The binder covers a surface of a Pseudomonadota hydroxypyruvate isomerase made mostly of loops, with exposed nonpolar side chains running alongside a more charged, partly helical edge. All structures and outcomes here are model predictions, untested by experiment.

Target sequence: MPFELSVNLEYMFHEAGERLEDRMAAAARAGFRKVEIFTTGNRDVPSLKAALAETGCELLATVTDPRIALVMADQHDRFREMFAQAAAEAADLGATNIVVPSGIAVPYMKRQPQLDIVATAIGSVVETAQAHGLTILLEPVNTRVDHPGVLFGMTEDAVAVIEKIGSPHIKLLYDVYHSITEREDPFEVLPRVAHLVGHIQIADAPGRGEPGSGQIDWPAILKLIESVGYTGALGLELTPSTTDTAAALTHIRALAA

Starting binder: MSEKEKIAKKLVKINEKIYVILADYLKEKGVSNSDEEKILVKFLMDFGKFLKEVFGEEVKDFF

The two are predicted to dock like this:
């Protein structure tokens, strides 16, 4: 049951300072080889690239800017321009995945038409992602605590878009914390969607802390993830309950070994 | 087109402009999921809910 762990540097190793490069070095010293970040557009990409080379860390994923209203077709040119730049930067950093957030929904439109509009936007950047060797990841995120109003709240929302586009270069990012917080049951959802999964993220619930800080039965969840044939890394995207990130992750590292 | 439908279309366009303005503001602040960001997103959602509740069918097809 071994799973390699990836660490999100936006959330973790803050004790190493504000710079992602310093957090990356701390993660590498703690023995992590895979890291994740959010957008590259507000970052010093050459400096991050040098830090990746120095530490030997692999950048698993970046995230596009979530603040383009994909439910509005007249914003899709802006989206394509932003995506082209974000994809080039992610590829320059050696990333293999790029997350495209859904944006927020508009309550006055039925859900399916909004999903269709967003599918058009995301479908229009598939060739760009493919040209850079990137997999587009669509991540449902919870509306109850962290992302009120987001369009991809339920796993089925992202799945509908993935299936409508029908590209092998678009996959699901299944985040256990978000799924449980949206009141989905991982034991029902994950087996149903496993064939679409490109990445899995974990954090405990409630609280979005490290595994062991909340109420999730992690041995059962790890067994479930293994049982559906997932062999990728598990992305840690969480706020540690203490200021020593490496110590906070001891329990999940032991379970995943 | 009824007068109520004309008003609804105007208010949908205003909502769209507000969304773009807020998105641009939040983009300049970076990728943070701050408390300020959550409040601004909630305002946009509540405006959209107002449009749905008051104008019902008039706004369901406006994009």
């Amino acid at each position: 049951m071994p799973f390699e762990l990836s660490v999100n540097l936006e959330y973790m190793f803050h004790e190493a300072g504000e710079r992602l490069e310093d957090r990356m070095a701390a993660a590498a010293r703690a023995g992590f080889r895979k890291v994740e970040i959010f957008t590259t557009g507000n970052r010093d990409v050459p400096s991050l690239k040098a830090a990746l080379a120095e530490t030997g860390c692999e950048l698993l994923a970046t995230v596009t800017d979530p603040r383009i209203a994909l439910v509005m077709a007249d914003q899709h040119d802006r989206f394509r321009e932003m995506f082209a730049q974000a994809a080039a930067e992610a590829a320059d950093l050696g990333a293999t995945n790029i997350v495209v957030p859904s944006g927020i929904a508009v309550p006055y439109m039925k859900r399916q038409p909004q999903l269709d509009i967003v599918a058009t936007a995301i479908g229009s950047v598939v060739e760009t992602a493919q040209a850079h060797g990137l997999t587009i990841l669509l991540e449902p995120v919870n509306t109850r605590v962290d992302h009120p109003g987001v369009l991809f709240g339920m796993t089925e929302d992202a799945v509908a878009v993935i299936e409508k586009i029908g590209s092998p270069h678009i996959k699901l990012l299944y985040d256990v914390y978000h799924s449980i917080t949206e009141r989905e049951d991982p034991f029902e959802v994950l087996p149903r969607v496993a064939h679409l999964v490109g990445h899995i993220q974990i954090a405990d619930a409630p609280g979005r802390g490290e595994p062991g800080s909340g109420q999730i039965d992690w041995p059962a969840i790890l067994k479930l993830i293994e049982s559906v044939g997932y062999t990728g890394a598990l992305g840690l995207e969480l706020t540690p309950s203490t200021t020593d990130t490496a110590a906070a992750l001891t329990h999940i590292r032991a379970l995943a070994a | 087109m009824s007068e109520k439908e004309k008003i609804a279309k105007k208010l949908v366009k205003i909502n769209e402009k507000i969304y773009v303005i807020l998105a641009d503001y939040l983009k300049e602040k970076g990728v943070s999921n701050s408390d300020e960001e959550k409040i601004l997103v909630k305002f946009l959602m509540d405006f959209g809910k107002f449009l749905k509740e008051v104008f019902g069918e008039e706004v369901k097809d406006f994009f």

The binder ends at residue 63, so every higher number below belongs to the target. Its first helix lies across Met72 and Gln75 and forms a salt bridge to Arg78, while its second reaches Arg67, Pro107 and Tyr108. Each variant is compared with the template, the best design up to that point.

## Variant 1: position 20

Swapping in asparagine in place of Val20 is predicted to leave a weaker binder. Valine rests against the target's Gln75, whereas with asparagine the model finds no reliable docking. Asparagine is polar and a poor helix former, and either property could unsettle this contact.

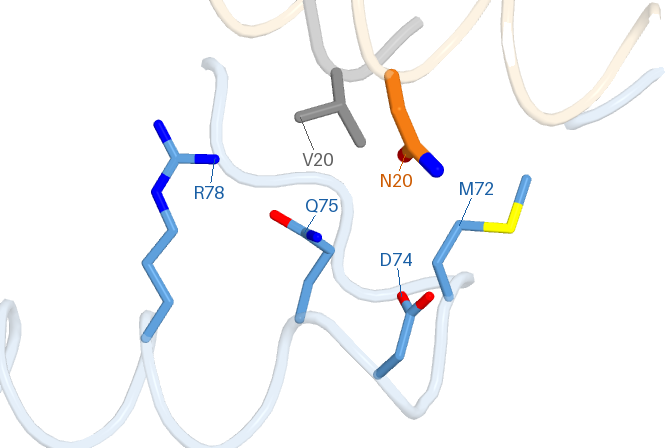
Asparagine in place of Val20, with the old side chain gray, the new one orange and the target's Met72, Asp74, Gln75 and Arg78 blue. These views use one predicted model apiece and draw its polar contacts as dashes; the text follows the consensus of the predictions, so the two can differ.

## Variant 2: position 16

It seems from the model that the variant with methionine in place of Glu16 binds less strongly than the template. Glutamate lies against the target's Met72. Methionine might look a natural partner, but the complex becomes uncertain, suggesting that the carboxylate matters.

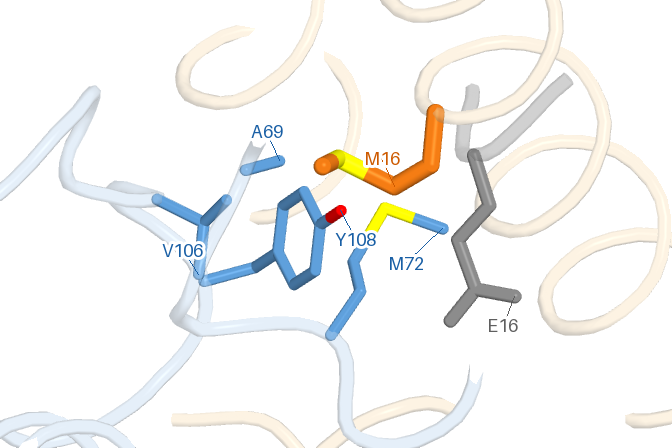
Methionine in place of Glu16, near the target's Ala69, Met72, Val106 and Tyr108.

## Variant 3: position 38

The variant with histidine in place of Lys38 is one to drop, with worse predicted binding. The lysine has no persistent partner on the target, yet the histidine variant cannot be placed reliably. The contacts do not explain this.

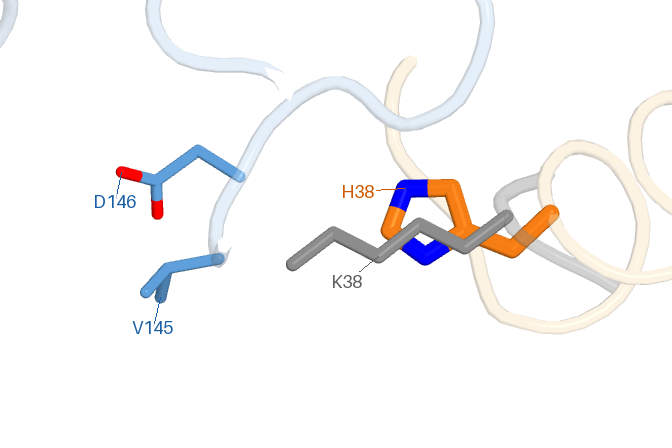
Histidine in place of Lys38, near the target's Val145 and Asp146.

## Variant 4: positions 24 and 45

The binder takes asparagine in place of Asp24 and isoleucine in place of Met45, and predicted binding is impaired. Asp24 pairs with the target's Arg78, and Met45 lies over Gly149; the variant has no dependable docking. Losing the charge or introducing a stiffer, branched side chain could each be responsible.

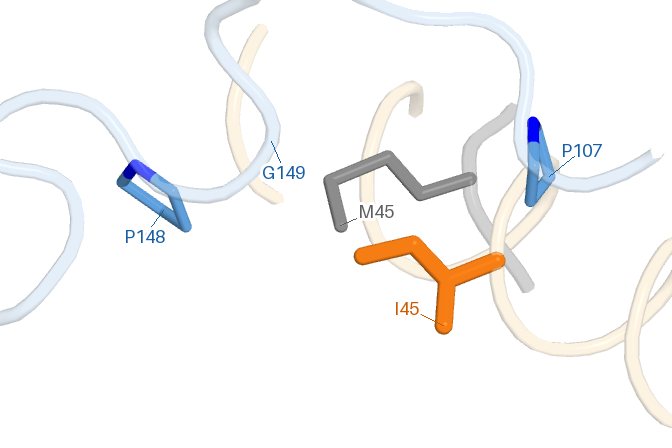
Isoleucine in place of Met45, near the target's Pro107, Pro148 and Gly149.

## Variant 5: position 44

Swapping in phenylalanine in place of Leu44 is expected to make a stronger binder. Leucine only grazes the target's Ile104, while the ring reaches Met72, Ile104, Val106 and Tyr108, apparently filling spare room on this nonpolar patch. Elsewhere, the binder's Asp61 meets Lys110 and its Lys49 leaves Pro107. This becomes the template.

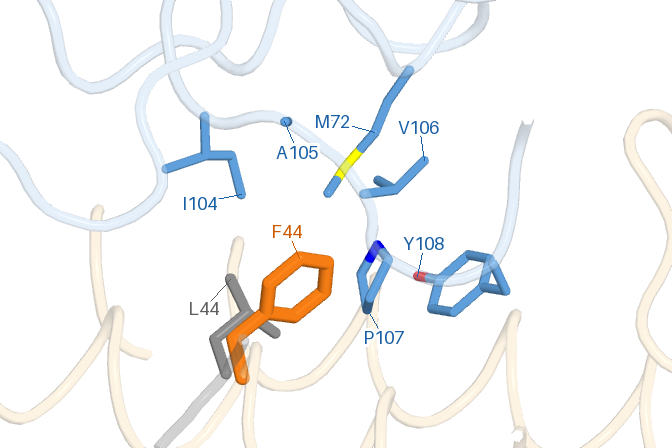
Phenylalanine in place of Leu44, among the target's Met72, Ile104, Val106 and Tyr108.

## Variant 6: positions 16 and 48

With glutamine in place of Glu16 and phenylalanine in place of Gly48, the modelled variant seems to bind far less strongly. In the template, Glu16 touches Met72 and hydrogen-bonds to Tyr108, while Gly48 scarcely reaches Pro107 and Tyr108. No credible complex emerges. Removing the charge at 16 again accompanies a loss, though this pair alone cannot assign blame.

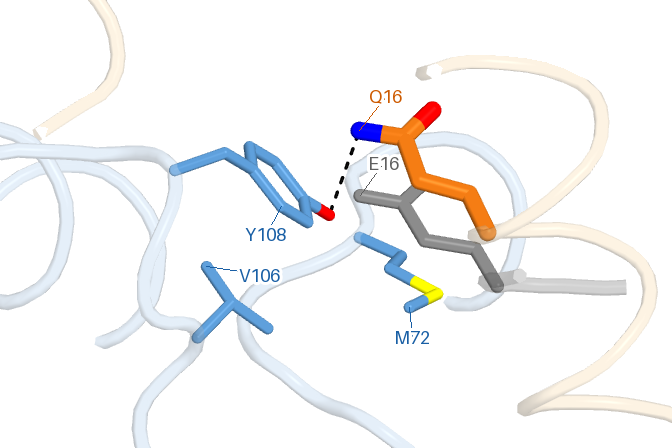
Glutamine in place of Glu16, near the target's Met72, Val106 and Tyr108.

## Variant 7: position 41

The variant with isoleucine in place of Val41 brings no predicted gain or loss. Both side chains sit against the target's Ile104, and the extra carbon finds no new partner. Valine stays.

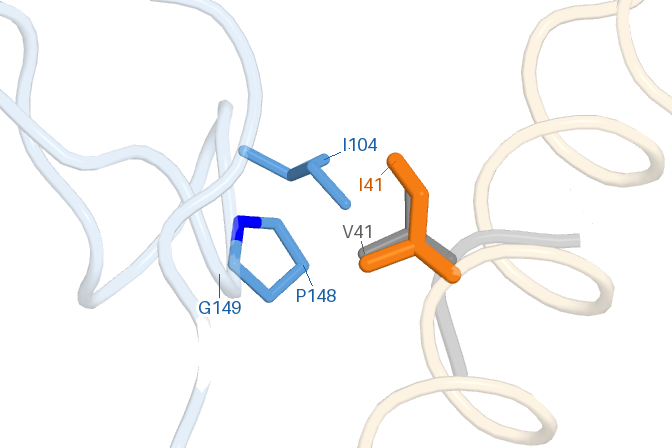
Isoleucine in place of Val41, near the target's Ile104, Pro148 and Gly149.

## Variant 8: positions 36 and 48

The binder receives serine in place of Glu36 and phenylalanine in place of Gly48, and a large enhancement of binding is predicted. Glu36 had no lasting contact, but serine hydrogen-bonds to the target's Arg67, as the binder's Asn33 now does too. Phe48 covers Pro107 and Tyr108, ring surfaces that suit an aromatic partner and that glycine hardly reached. Some contacts go, including the hydrogen bonds from Glu16 to Tyr108 and from Leu26's backbone to Arg67.

The credit cannot be divided, but Phe48 is evidently acceptable here, which points toward Gln16 as the trouble in variant 6. Both replacements enter the template.

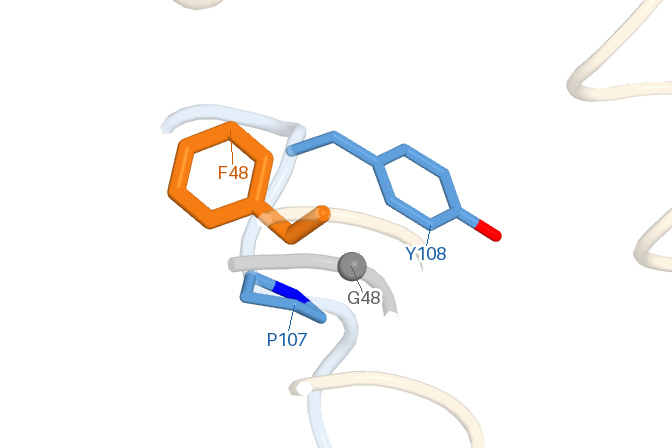
Phenylalanine in place of Gly48, beside the target's Pro107 and Tyr108.

## Variant 9: positions 23 and 44

Swapping in serine in place of Ala23 and leucine in place of Phe44 should, by prediction, give a stronger binder. Serine, like alanine, only brushes Arg67. Leucine keeps Ile104, Val106 and Pro107 but gives up Met72 and Tyr108, while the binder's Tyr19 regains Ile104, a contact lost in variant 8. Perhaps a large residue at 44 is less useful once Phe48 sits a turn away, although serine may also contribute. Both are carried forward.

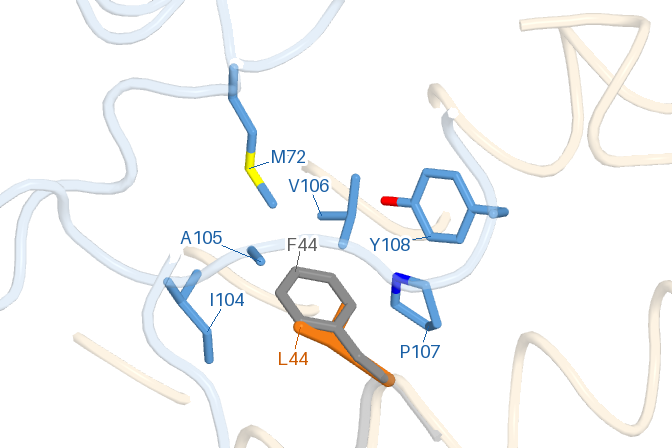
Leucine in place of Phe44, near the target's Met72, Ile104, Val106, Pro107 and Tyr108.

## Variant 10: position 33

It seems that the variant with glycine in place of Asn33 matches the template in predicted binding. The hydrogen bond to the target's Arg67 disappears, leaving only a glancing contact, so that bond is probably dispensable. The template is unchanged.

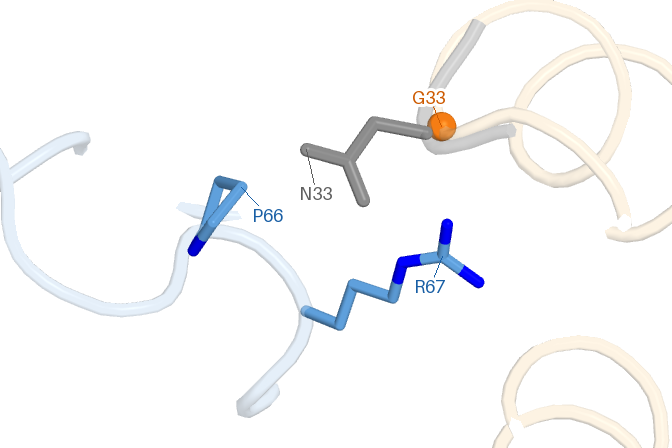
Glycine in place of Asn33, near the target's Pro66 and Arg67.

## Variant 11: positions 20 and 61

The variant with tyrosine in place of Val20 and tryptophan in place of Asp61 is dropped, as it is predicted to bind worse. Tyrosine keeps Gln75, adds Met72 and hydrogen-bonds to the backbone of Ala69. Tryptophan still touches Lys110 but cannot form aspartate's salt bridge to it. That loss may outweigh the new contacts, or tyrosine may fit less comfortably than valine.

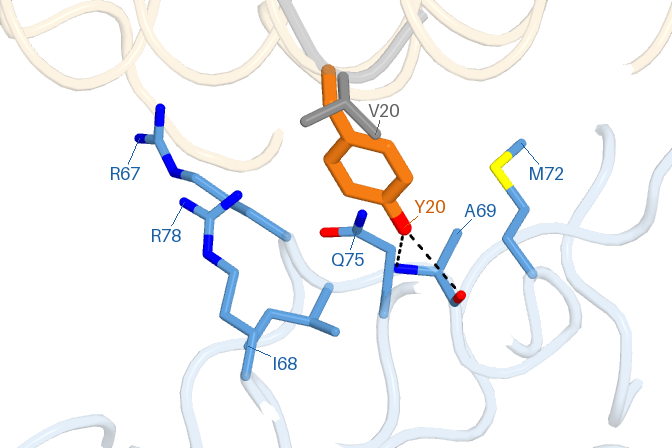
Tyrosine in place of Val20, near the target's Ala69, Met72, Gln75 and Arg78.

## Variant 12: positions 37 and 48

The binder is given glutamine in place of Glu37 and leucine in place of Phe48, with no net effect on modelled binding. Glutamine hydrogen-bonds to His147, against which glutamate only rests, and leucine keeps both Pro107 and Tyr108. Nonpolar bulk at 48 may therefore matter more than aromaticity. Neither replacement is kept.

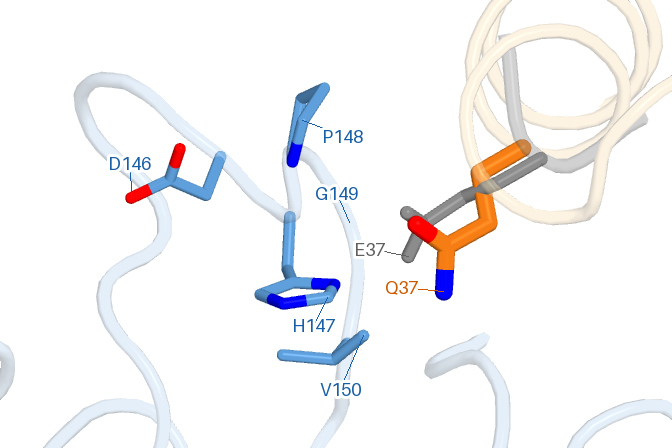
Glutamine in place of Glu37, beside the target's loop from Asp146 to Val150.

## Variant 13: positions 37 and 63

Swapping in tyrosine in place of Glu37 and isoleucine in place of Phe63 is predicted to leave a much weaker binder. The template has Glu37 against His147 and Phe63 against Tyr108 and Met109; the variant's placement is unresolved. A ring may be too bulky at 37, or isoleucine too short at 63.

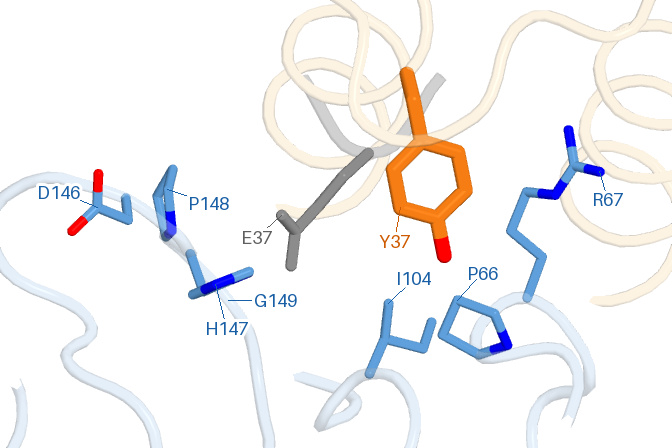
Tyrosine in place of Glu37, near the target's Arg67, Ile104 and His147.

## Variant 14: positions 37 and 41

With tyrosine in place of both Glu37 and Val41, computed binding seems far weaker than the template's. These positions lie a helical turn apart, facing His147 and Ile104 respectively, and the model again cannot settle on a complex. Neighboring rings could crowd the helix away from the target.

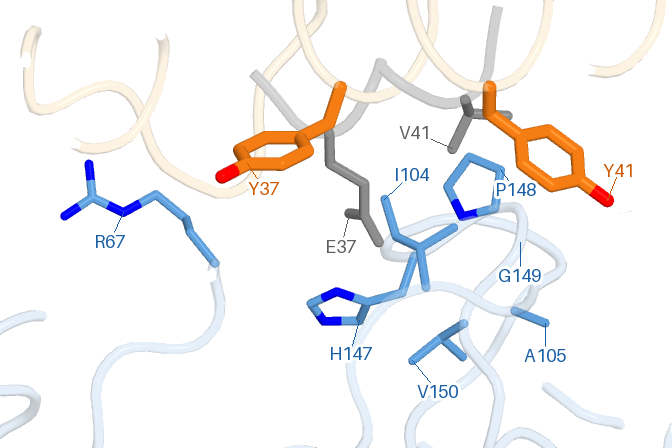
Tyrosines in place of Glu37 and Val41, near the target's Arg67, Ile104, His147 and Gly149.

## Variant 15: positions 19 and 37

The variant with aspartate in place of Tyr19 and glutamine in place of Glu37 is set aside, with weaker predicted binding. Tyrosine spans Met72 and Ile104, whereas aspartate reaches only Met72, and residue 37 shifts from His147 to Ile104. Since Gln37 was tolerated in variant 12, the likelier cause is a short, charged side chain facing a nonpolar surface.

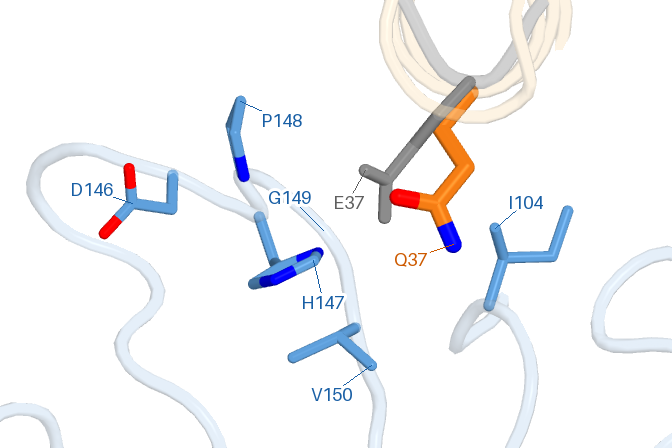
Glutamine in place of Glu37, near the target's Ile104, His147 and Gly149.

## Variant 16: position 51

The binder is changed by valine in place of Leu51, and no net effect on binding is predicted. The shorter side chain loses steady contact with Tyr108, perhaps cheaply because the binder's Val12, Phe47, Phe48 and Phe63 also surround that ring in the template. Leucine stays.

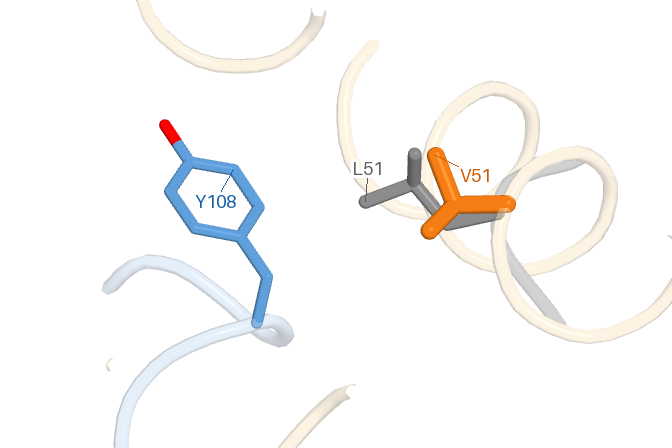
Valine in place of Leu51, near the target's Tyr108.

## Variant 17: positions 41 and 63

Swapping in threonine in place of Val41 and tyrosine in place of Phe63 is expected to leave an equally good binder. Threonine trades Ile104 for Gly149 and a hydrogen bond to the backbone of Pro148, while tyrosine preserves the contacts with Tyr108 and Met109. The binder's Asn33 and Ser36 lose their hydrogen bonds to Arg67, so gains and losses may cancel. The template stands.

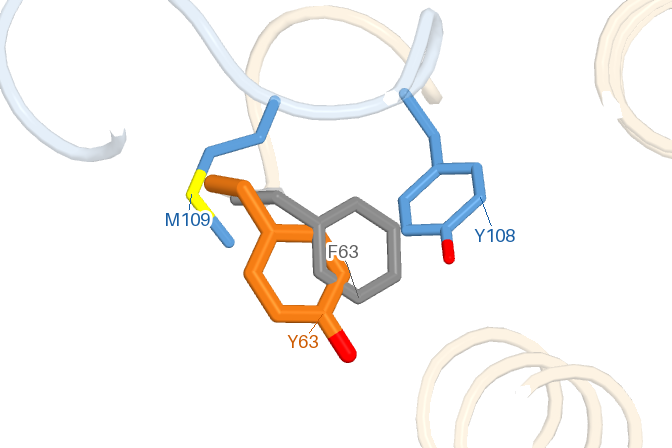
Tyrosine in place of Phe63, beside the target's Tyr108 and Met109.

## Variant 18: positions 37 and 60

It seems that the variant with tyrosine in place of Glu37 and leucine in place of Lys60 binds far less strongly in the model. Residue 37 moves from His147 to Ile104, and residue 60 leaves Met109 and Lys110 for Tyr108. Tyr37 is never tested alone, but it accompanies a large loss with each of three different partners, making it the main suspect. The template is retained.

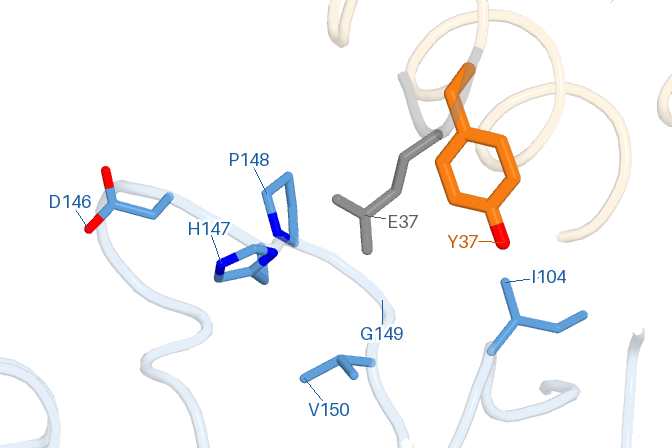
Tyrosine in place of Glu37, near the target's Ile104, Asp146 and His147.

## What the target wants

The best design is variant 9, which carries Ser23, Ser36 and Phe48, with position 44 back at leucine. Its interface is modelled with confidence, and it is predicted to bind far better than the start.

Final binder: MSEKEKIAKKLVKINEKIYVILSDYLKEKGVSNSDSEKILVKFLMDFFKFLKEVFGEEVKDFF

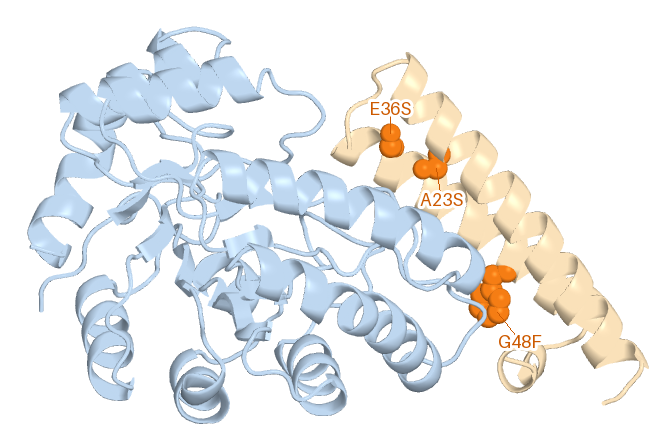
The final complex, with the target pale blue, the binder pale orange and the side chains that differ from the start as orange spheres.

The predictions favor nonpolar coverage of the target's Ile104 to Met109 loop. On the binder, that means a modest side chain such as valine or isoleucine at 41, phenylalanine or leucine at 48, and a ring at 63. Phenylalanine helps at 44 while 48 is glycine, but leucine serves once 48 is filled. On the first helix, the favored choices are Tyr19 across Met72 and Ile104, and valine at 20 against Gln75.

Around this core, the model prefers to keep Glu16, along with Asp24 opposite Arg78 and Asp61 opposite Lys110, although the aspartates are only replaced in paired changes. Small, polar Ser36 suits Arg67, and glutamate or glutamine at 37 suits His147, while positions 33 and 51 tolerate smaller residues. The replacements to avoid, on these predictions, are tyrosine at 37, neutral substitutes at 16, aspartate at 19, asparagine at 20 and, for reasons the contacts leave open, histidine at 38.